Mutating a minibinder against a Streptomyces DUF6415 protein

The target is a DUF6415 family natural product biosynthesis protein from an unclassified Streptomyces, or possibly one domain of it.

Target sequence: MAASTRADLEGVTALVRATLVPFGRKPSERDIEALTGQLLDRGEELASQVAHLRRAAGALQDWELLRTGGPERGPMGAWTYARALARTVGKMIEVLTEDDDRR

Starting minibinder sequence: MSEEEKEKDDERKRILVKELLVSALKEAFKEESIEEILEAIVEILKDSDSELFQKAARAIKFVLAENNKNLMIFLTIAALKIIKKFAEEQ

In silico complex, binder last:
């Protein structure tokens, strides 16, 4: 369990880092869509894994609001949304990693 | 739109603005994108029914019109302090 979870987290951590580049280095619209799709898929998996952890409650609330409400219109809206998803995914990773370390 | 839906939409916008403010703070001392970030914040805030968001959008528009980068940095820091203070009061 822990080894498989850590392998998954490395891939998701890399995704977060690939998204959270400097704001002015905005990727192409196609790349933003790909990042967003991957963040939504991986974030939903993480959300289910941290759902029982009290320290994840804030991140889970943010996640649900972002997932259901979607981006603002326009290319900057899409970019901001991908970044906010990545930030929230990063928080869930932190909570999950801290929980594993305390075991 | 119901009152509950408006509240959820405002909360989503607050999360998006928070991301932009974090980006602006990290980049204000390193890069030239703060104007672009502040414009994105205005676009998020300008259509909200929230009086606070509309006032914030007007303040940001004023600072952008002054074309004063030091005021833009100050505004970014002040906005993050306000957001952090609200979170701590919970």
């Amino acid at each position: 369990m822990a080894a498989s979870t850590r392998a998954d987290l490395e891939g998701v951590t890399a995704l977060v880092r690939a998204t959270l580049v400097p704001f002015g280095r905005k990727p192409s619209e196609r790349d933003i869509e790909a990042l967003t799709g991957q963040l939504l898929d991986r974030g939903e998996e993480l959300a289910s894994q941290v759902a029982h952890l009290r320290r994840a409650a804030g991140a889970l609330q943010d996640w649900e609001l972002l997932r259901t409400g979607g981006p603002e219109r326009g290319p900057m809206g899409a970019w901001t949304y991908a970044r906010a998803l990545a930030r929230t995914v990063g928080k869930m990773i932190e909570v999950l990693t801290e929980d594993d370390d305390r075991r | 739109m119901s009152e509950e839906e408006k509240e959820k939409d405002d909360e989503r916008k607050r999360i998006l603005v928070k991301e932009l403010l974090v980006s602006a703070l990290k980049e204000a001392f390193k890069e030239e994108s703060i104007e672009e970030i502040l414009e994105a914040i205005v676009e998020i805030l300008k259509d909200s029914d929230s009086e606070l968001f509309q006032k914030a959008a007007r303040a940001i528009k004023f600072v952008l019109a002054e074309n004063n980068k030091n005021l833009m940095i100050f505004l970014t820091i002040a906005a993050l302090k306000i957001i952090k203070k609200f979170a701590e009061e919970q």

Nothing here is measured at the bench: every structure and every effect on binding is a model's prediction.

The first variant is R12P. Binder R12, in helix 1, lies against target G69, hydrogen-bonds to the backbone of G70 and forms a salt bridge with E72. When the proline is modeled, it appears to impair binding severely. No reliable bound arrangement emerges. Proline cannot reproduce arginine's polar contacts and probably distorts the helix as well, so either effect could be responsible.

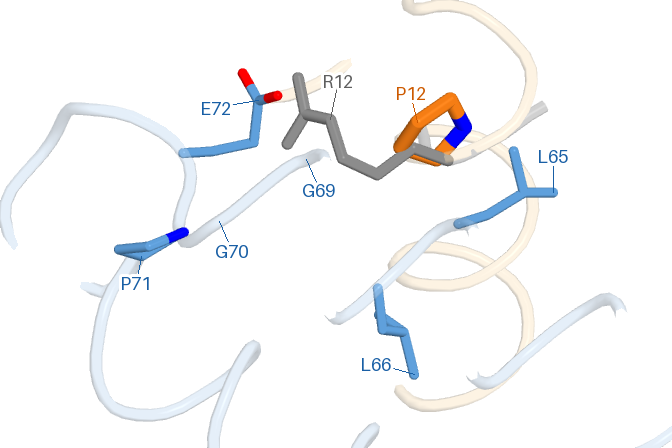
R12P near target L65, L66 and G69 through E72, with the old side chain in gray, the new one in orange and target residues in blue. Here and below, any dashes link polar atoms that lie close in one sampled model; the discussion ignores those that don't recur across predictions.

I15Y/L16Y changes two neighbors in helix 1. Binder I15 touches target D62, L65 and L66, while binder L16 sits against target L66, T80 and Y81. The double substitution reduces predicted affinity, and the binder's placement becomes uncertain. This patch may suit aliphatic side chains better than bulky, polar-tipped rings, though neither tyrosine can be singled out.

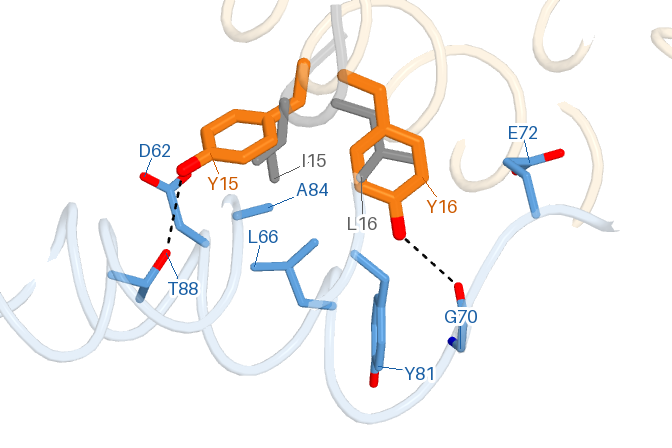
I15Y/L16Y with target D62, L66, Y81 and A84 among the surrounding residues.

L20G removes a helix 1 side chain that contacts target F23 and T80. With glycine swapped in, the design is expected to be a far weaker binder. The model cannot dock it with confidence. Glycine likely leaves a hydrophobic gap while also making the helix more flexible.

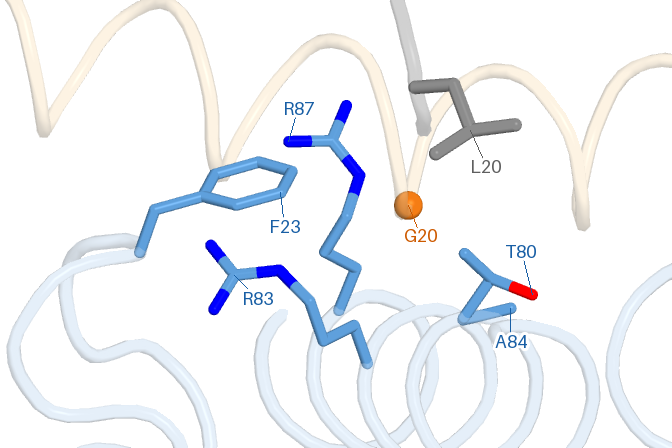
L20G with target F23, T80, R83, A84 and R87.

S23L/E36M spans two helices. Binder S23, in helix 1, hydrogen-bonds to target R83, and binder E36, in helix 2, rests on target M76. Modeled together, the mutations appear to enhance binding, and this variant becomes the parent, the design on which further mutations are made.

L23 now lies against target R83, and M36 reaches both target F23 and M76. Binder R12, S33 and A40 gain contacts with target L65, F23 and M76, respectively, while binder E19, L20 and E27 lose theirs with target A84, F23 and P22. Methionine plausibly suits the nonpolar F23 and M76 patch better than a carboxylate does, and leucine can cover the hydrocarbon stem of an arginine. The share owed to each mutation is unknown.

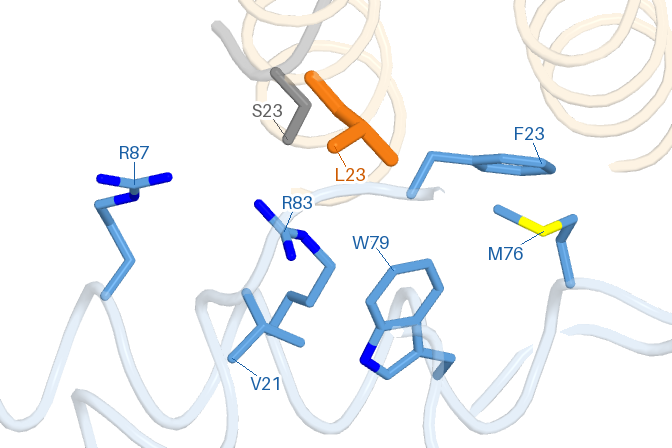
S23L with target V21, F23, M76, W79, R83 and R87.

E43Y replaces a helix 2 glutamate that only grazes target E72 and R73. The substitution sharply reduces predicted affinity, leaving no trustworthy complex. Such light contacts do not explain so large a loss, although a rigid ring might fit poorly beside this target loop.

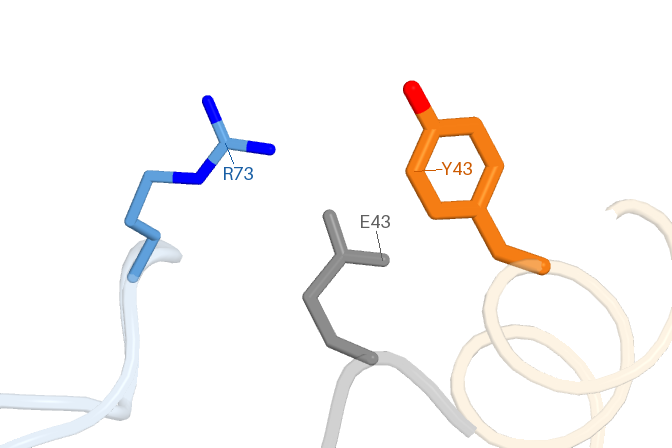
E43Y laid onto the parent's pose, beside target R73.

A79L enlarges a residue in binder helix 4 that has no persistent contact with the target. With leucine in place, the design is predicted to be a stronger binder, and the mutation joins S23L/E36M in the parent. L79 also stays off the interface, but binder E11 gains a hydrogen bond to target Q61. The effect seems indirect, perhaps through fuller packing among the binder's own helices.

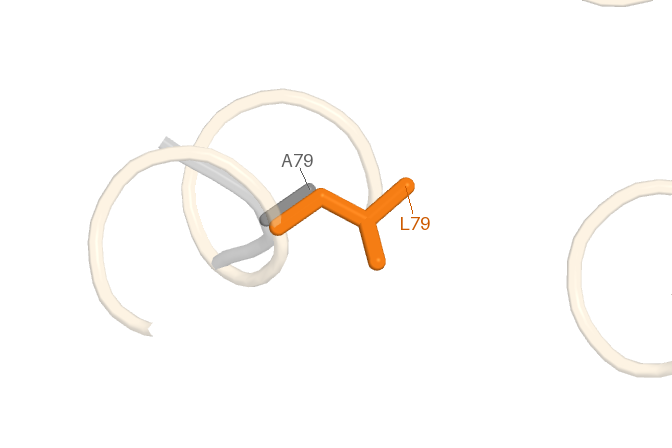
A79L, with no target residue close enough to draw.

E43Y is now made on the parent carrying L79, where binder E43 brushes only target E72. In the model it appears to impair binding greatly, and no dependable pose results. Whatever L79 contributes, it does not seem to make this tyrosine tolerable.

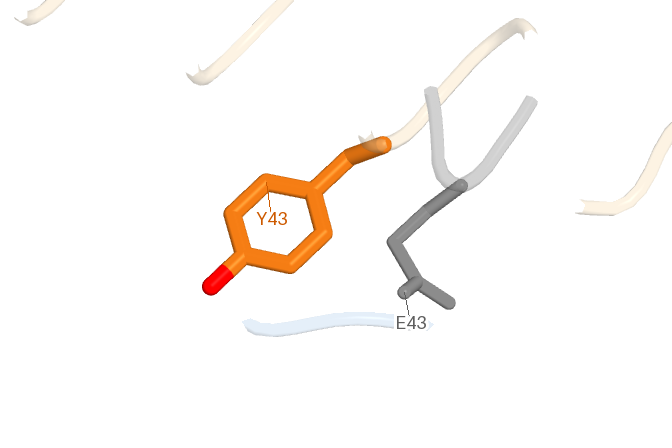
E43Y overlaid on the parent's pose, with no target residue within drawing range.

I34P alters a helix 2 position that makes no lasting target contact. The substitution lowers computed affinity by a wide margin, and the binding mode is left unresolved. Proline may disturb the local backbone, or the isoleucine may be needed to support the stretch that presents binder S33, M36 and I37 to target F23.

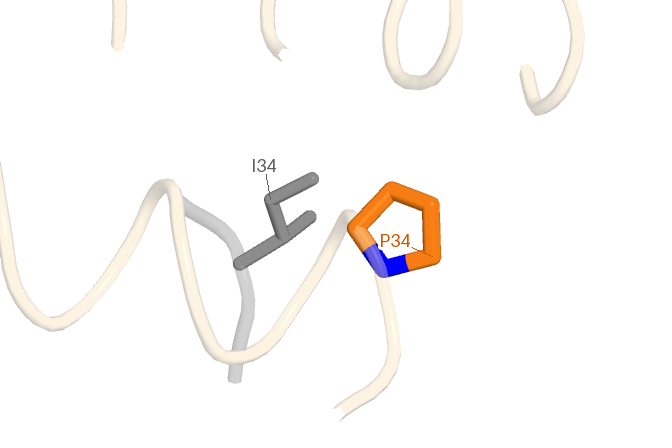
I34P, with no target residue near enough to show.

E32L falls in the loop between binder helices 1 and 2, where the glutamate has no regular target partner. Swapping in leucine gives a much weaker binder by prediction. The model finds no convincing placement, and no lost contact accounts for this. The turn may favor a polar, solvated side chain.

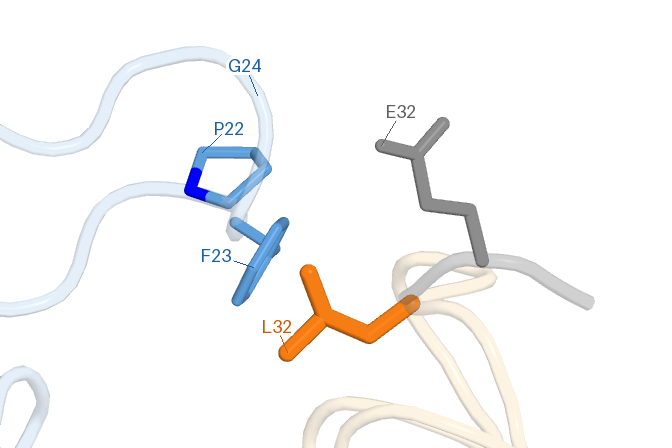
E32L laid onto the parent's pose, near target P22, F23 and G24.

I44T changes a helix 2 residue that leans on target E72. The modeled threonine appears to impair binding. T44 still touches E72, and binder K13 gains a salt bridge to that same residue, but binder E11 loses its hydrogen bond to target Q61. Threonine's smaller nonpolar surface and lower helix propensity may outweigh the new ion pair.

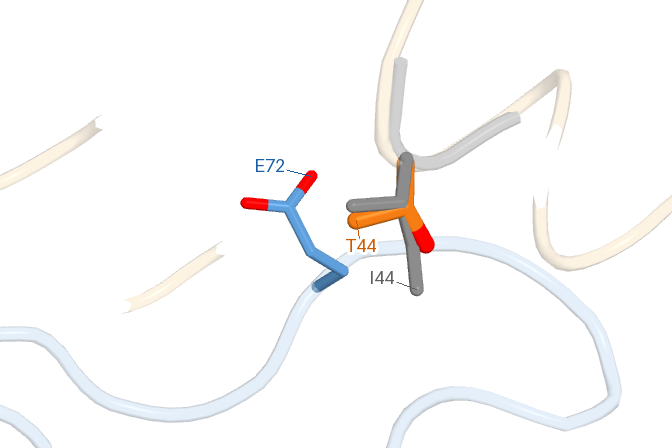
I44T next to target E72.

E39K reverses a charge on helix 2, at a position without sustained target contact. The substitution enhances predicted affinity, making the parent S23L/E36M/E39K/A79L. K39 finds no steady partner on the target either. The only new interaction is binder D47 near the like-charged target E72, so the contacts do not explain the gain. Lysine might ease repulsion among the binder's own glutamates, since E35 and E43 lie one helical turn to either side.

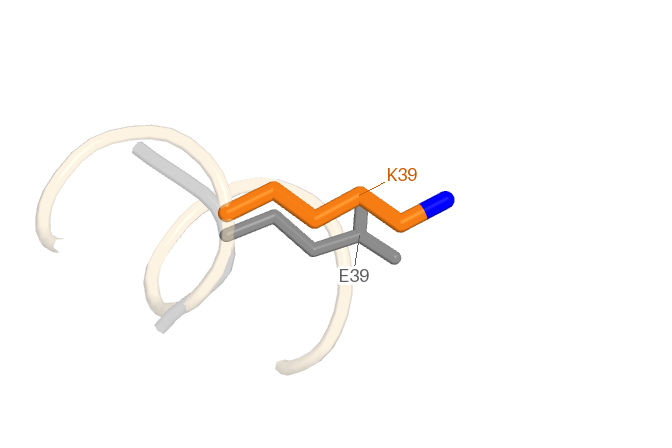
E39K, with no target residue close enough to appear.

E27A/V63A trims two side chains. Binder E27, in helix 1, rests against target F23 and hydrogen-bonds to its backbone, while binder V63, in helix 3, has no consistent target contact. Modeled as a pair, the alanines appear to impair binding heavily, and the complex is no longer well defined. The cause could be the lost grip on F23, a cavity within the binder, or both.

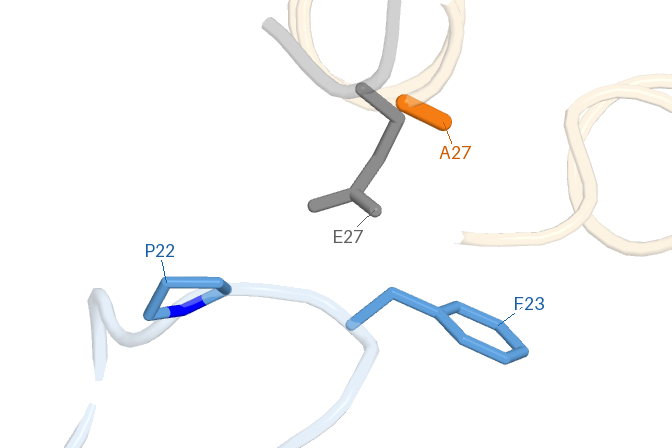
E27A overlaid on the parent's pose, with target P22 and F23.

V17I/E43Y combines a mutation at binder V17, in helix 1 but off the interface, with one at binder E43, which skims target E72. With both swapped in, the design is expected to bind far more weakly, and its position on the target is uncertain. The earlier results suggest that E43Y is enough to cause this, so little can be said about V17I.

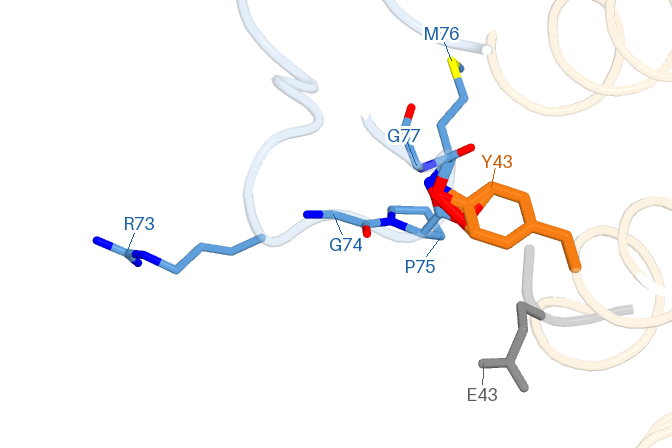
E43Y with target R73, G74, P75, M76 and G77.

V22I/E32L involves two marginal contacts: binder V22, in helix 1, just reaches target R87, and binder loop residue E32 now just reaches target F23. The substitutions greatly reduce predicted affinity, with no credible docking. E32L alone had a similar effect on the previous parent and is the likelier cause.

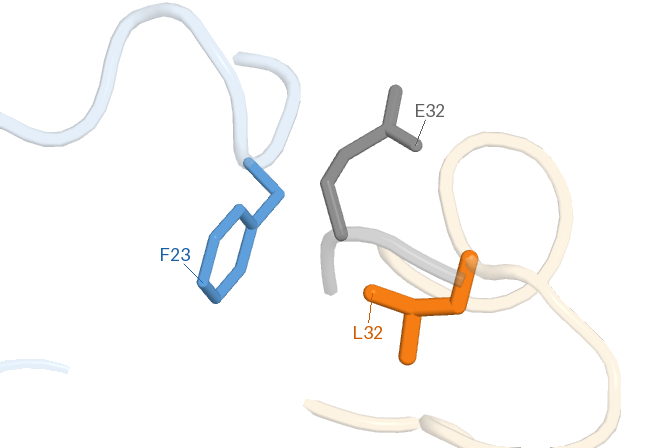
E32L placed on the parent's pose, beside target F23.

E11Q neutralizes a helix 1 residue that hydrogen-bonds to target Q61, touches L65 and sits near the like charge of D62. With glutamine swapped in, the design is predicted to bind about as well as the parent, which is kept. Q11 retains the Q61 and L65 contacts without the like-charge pairing. Reach and hydrogen bonding seem to matter more here than charge.

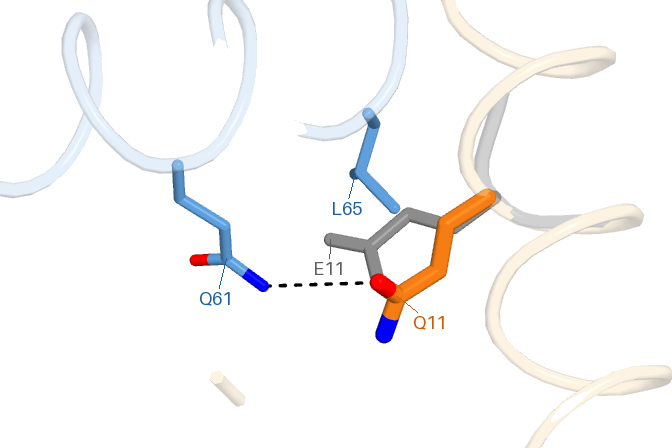
E11Q with target Q61 and L65.

E43Y is made alone on the current parent, where binder E43 still has only glancing contact with target E72. Once modeled, it appears to impair binding severely, again without a reliable pose. The penalty thus holds on each parent tested and does not require V17I.

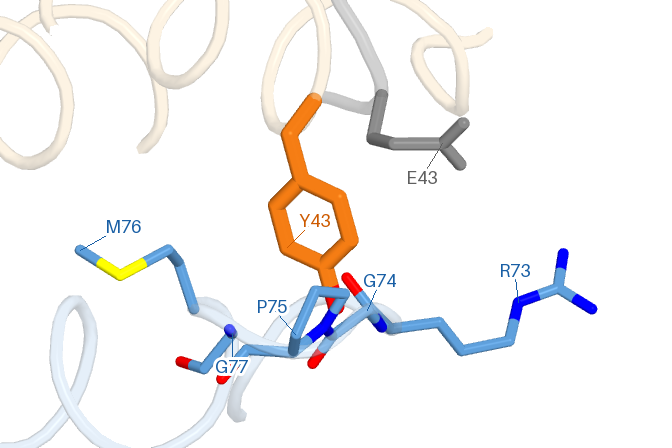
E43Y laid onto the parent's pose, with target R73 through G77.

The best design overall is S23L/E36M/E39K/A79L. It is predicted to bind far better than the starting design, and its interface is modeled with confidence.

Final sequence: MSEEEKEKDDERKRILVKELLVLALKEAFKEESIEMILKAIVEILKDSDSELFQKAARAIKFVLAENNKNLMIFLTIALLKIIKKFAEEQ

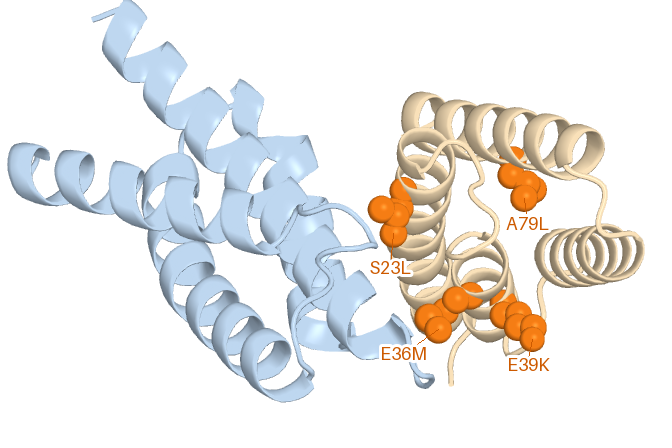
The whole final complex, with the target in pale blue, the binder in pale orange and the side chains that differ from the start as orange spheres.

The predictions favor a binder whose helix 1 carries most of the interface, with aliphatic I15, L16 and L20 covering the target surface around L65, L66, T80 and Y81. Polar anchors flank them: binder R12 engages target G70 and E72, binder E19 pairs with target R83 and R87, and binder E27 holds the backbone of target F23. The roles of E19 and E27 rest mainly on their contacts, since neither is mutated alone. At binder position 11, glutamate and glutamine serve about equally.

The model also favors nonpolar side chains against target F23 and M76, supplied by binder M36, I37 and A40, although the benefit of M36 is seen only together with L23. Isoleucine is preferred to threonine at binder position 44. Away from direct contact, binder L79 and K39 each improve predicted binding, possibly by supporting the fold.

On the binder, the predictions argue against proline at 12 or 34, glycine at 20, paired tyrosines at 15 and 16, and paired alanines at 27 and 63. They also favor keeping glutamate over leucine at 32 and over tyrosine at 43, even though these positions hardly reach the target.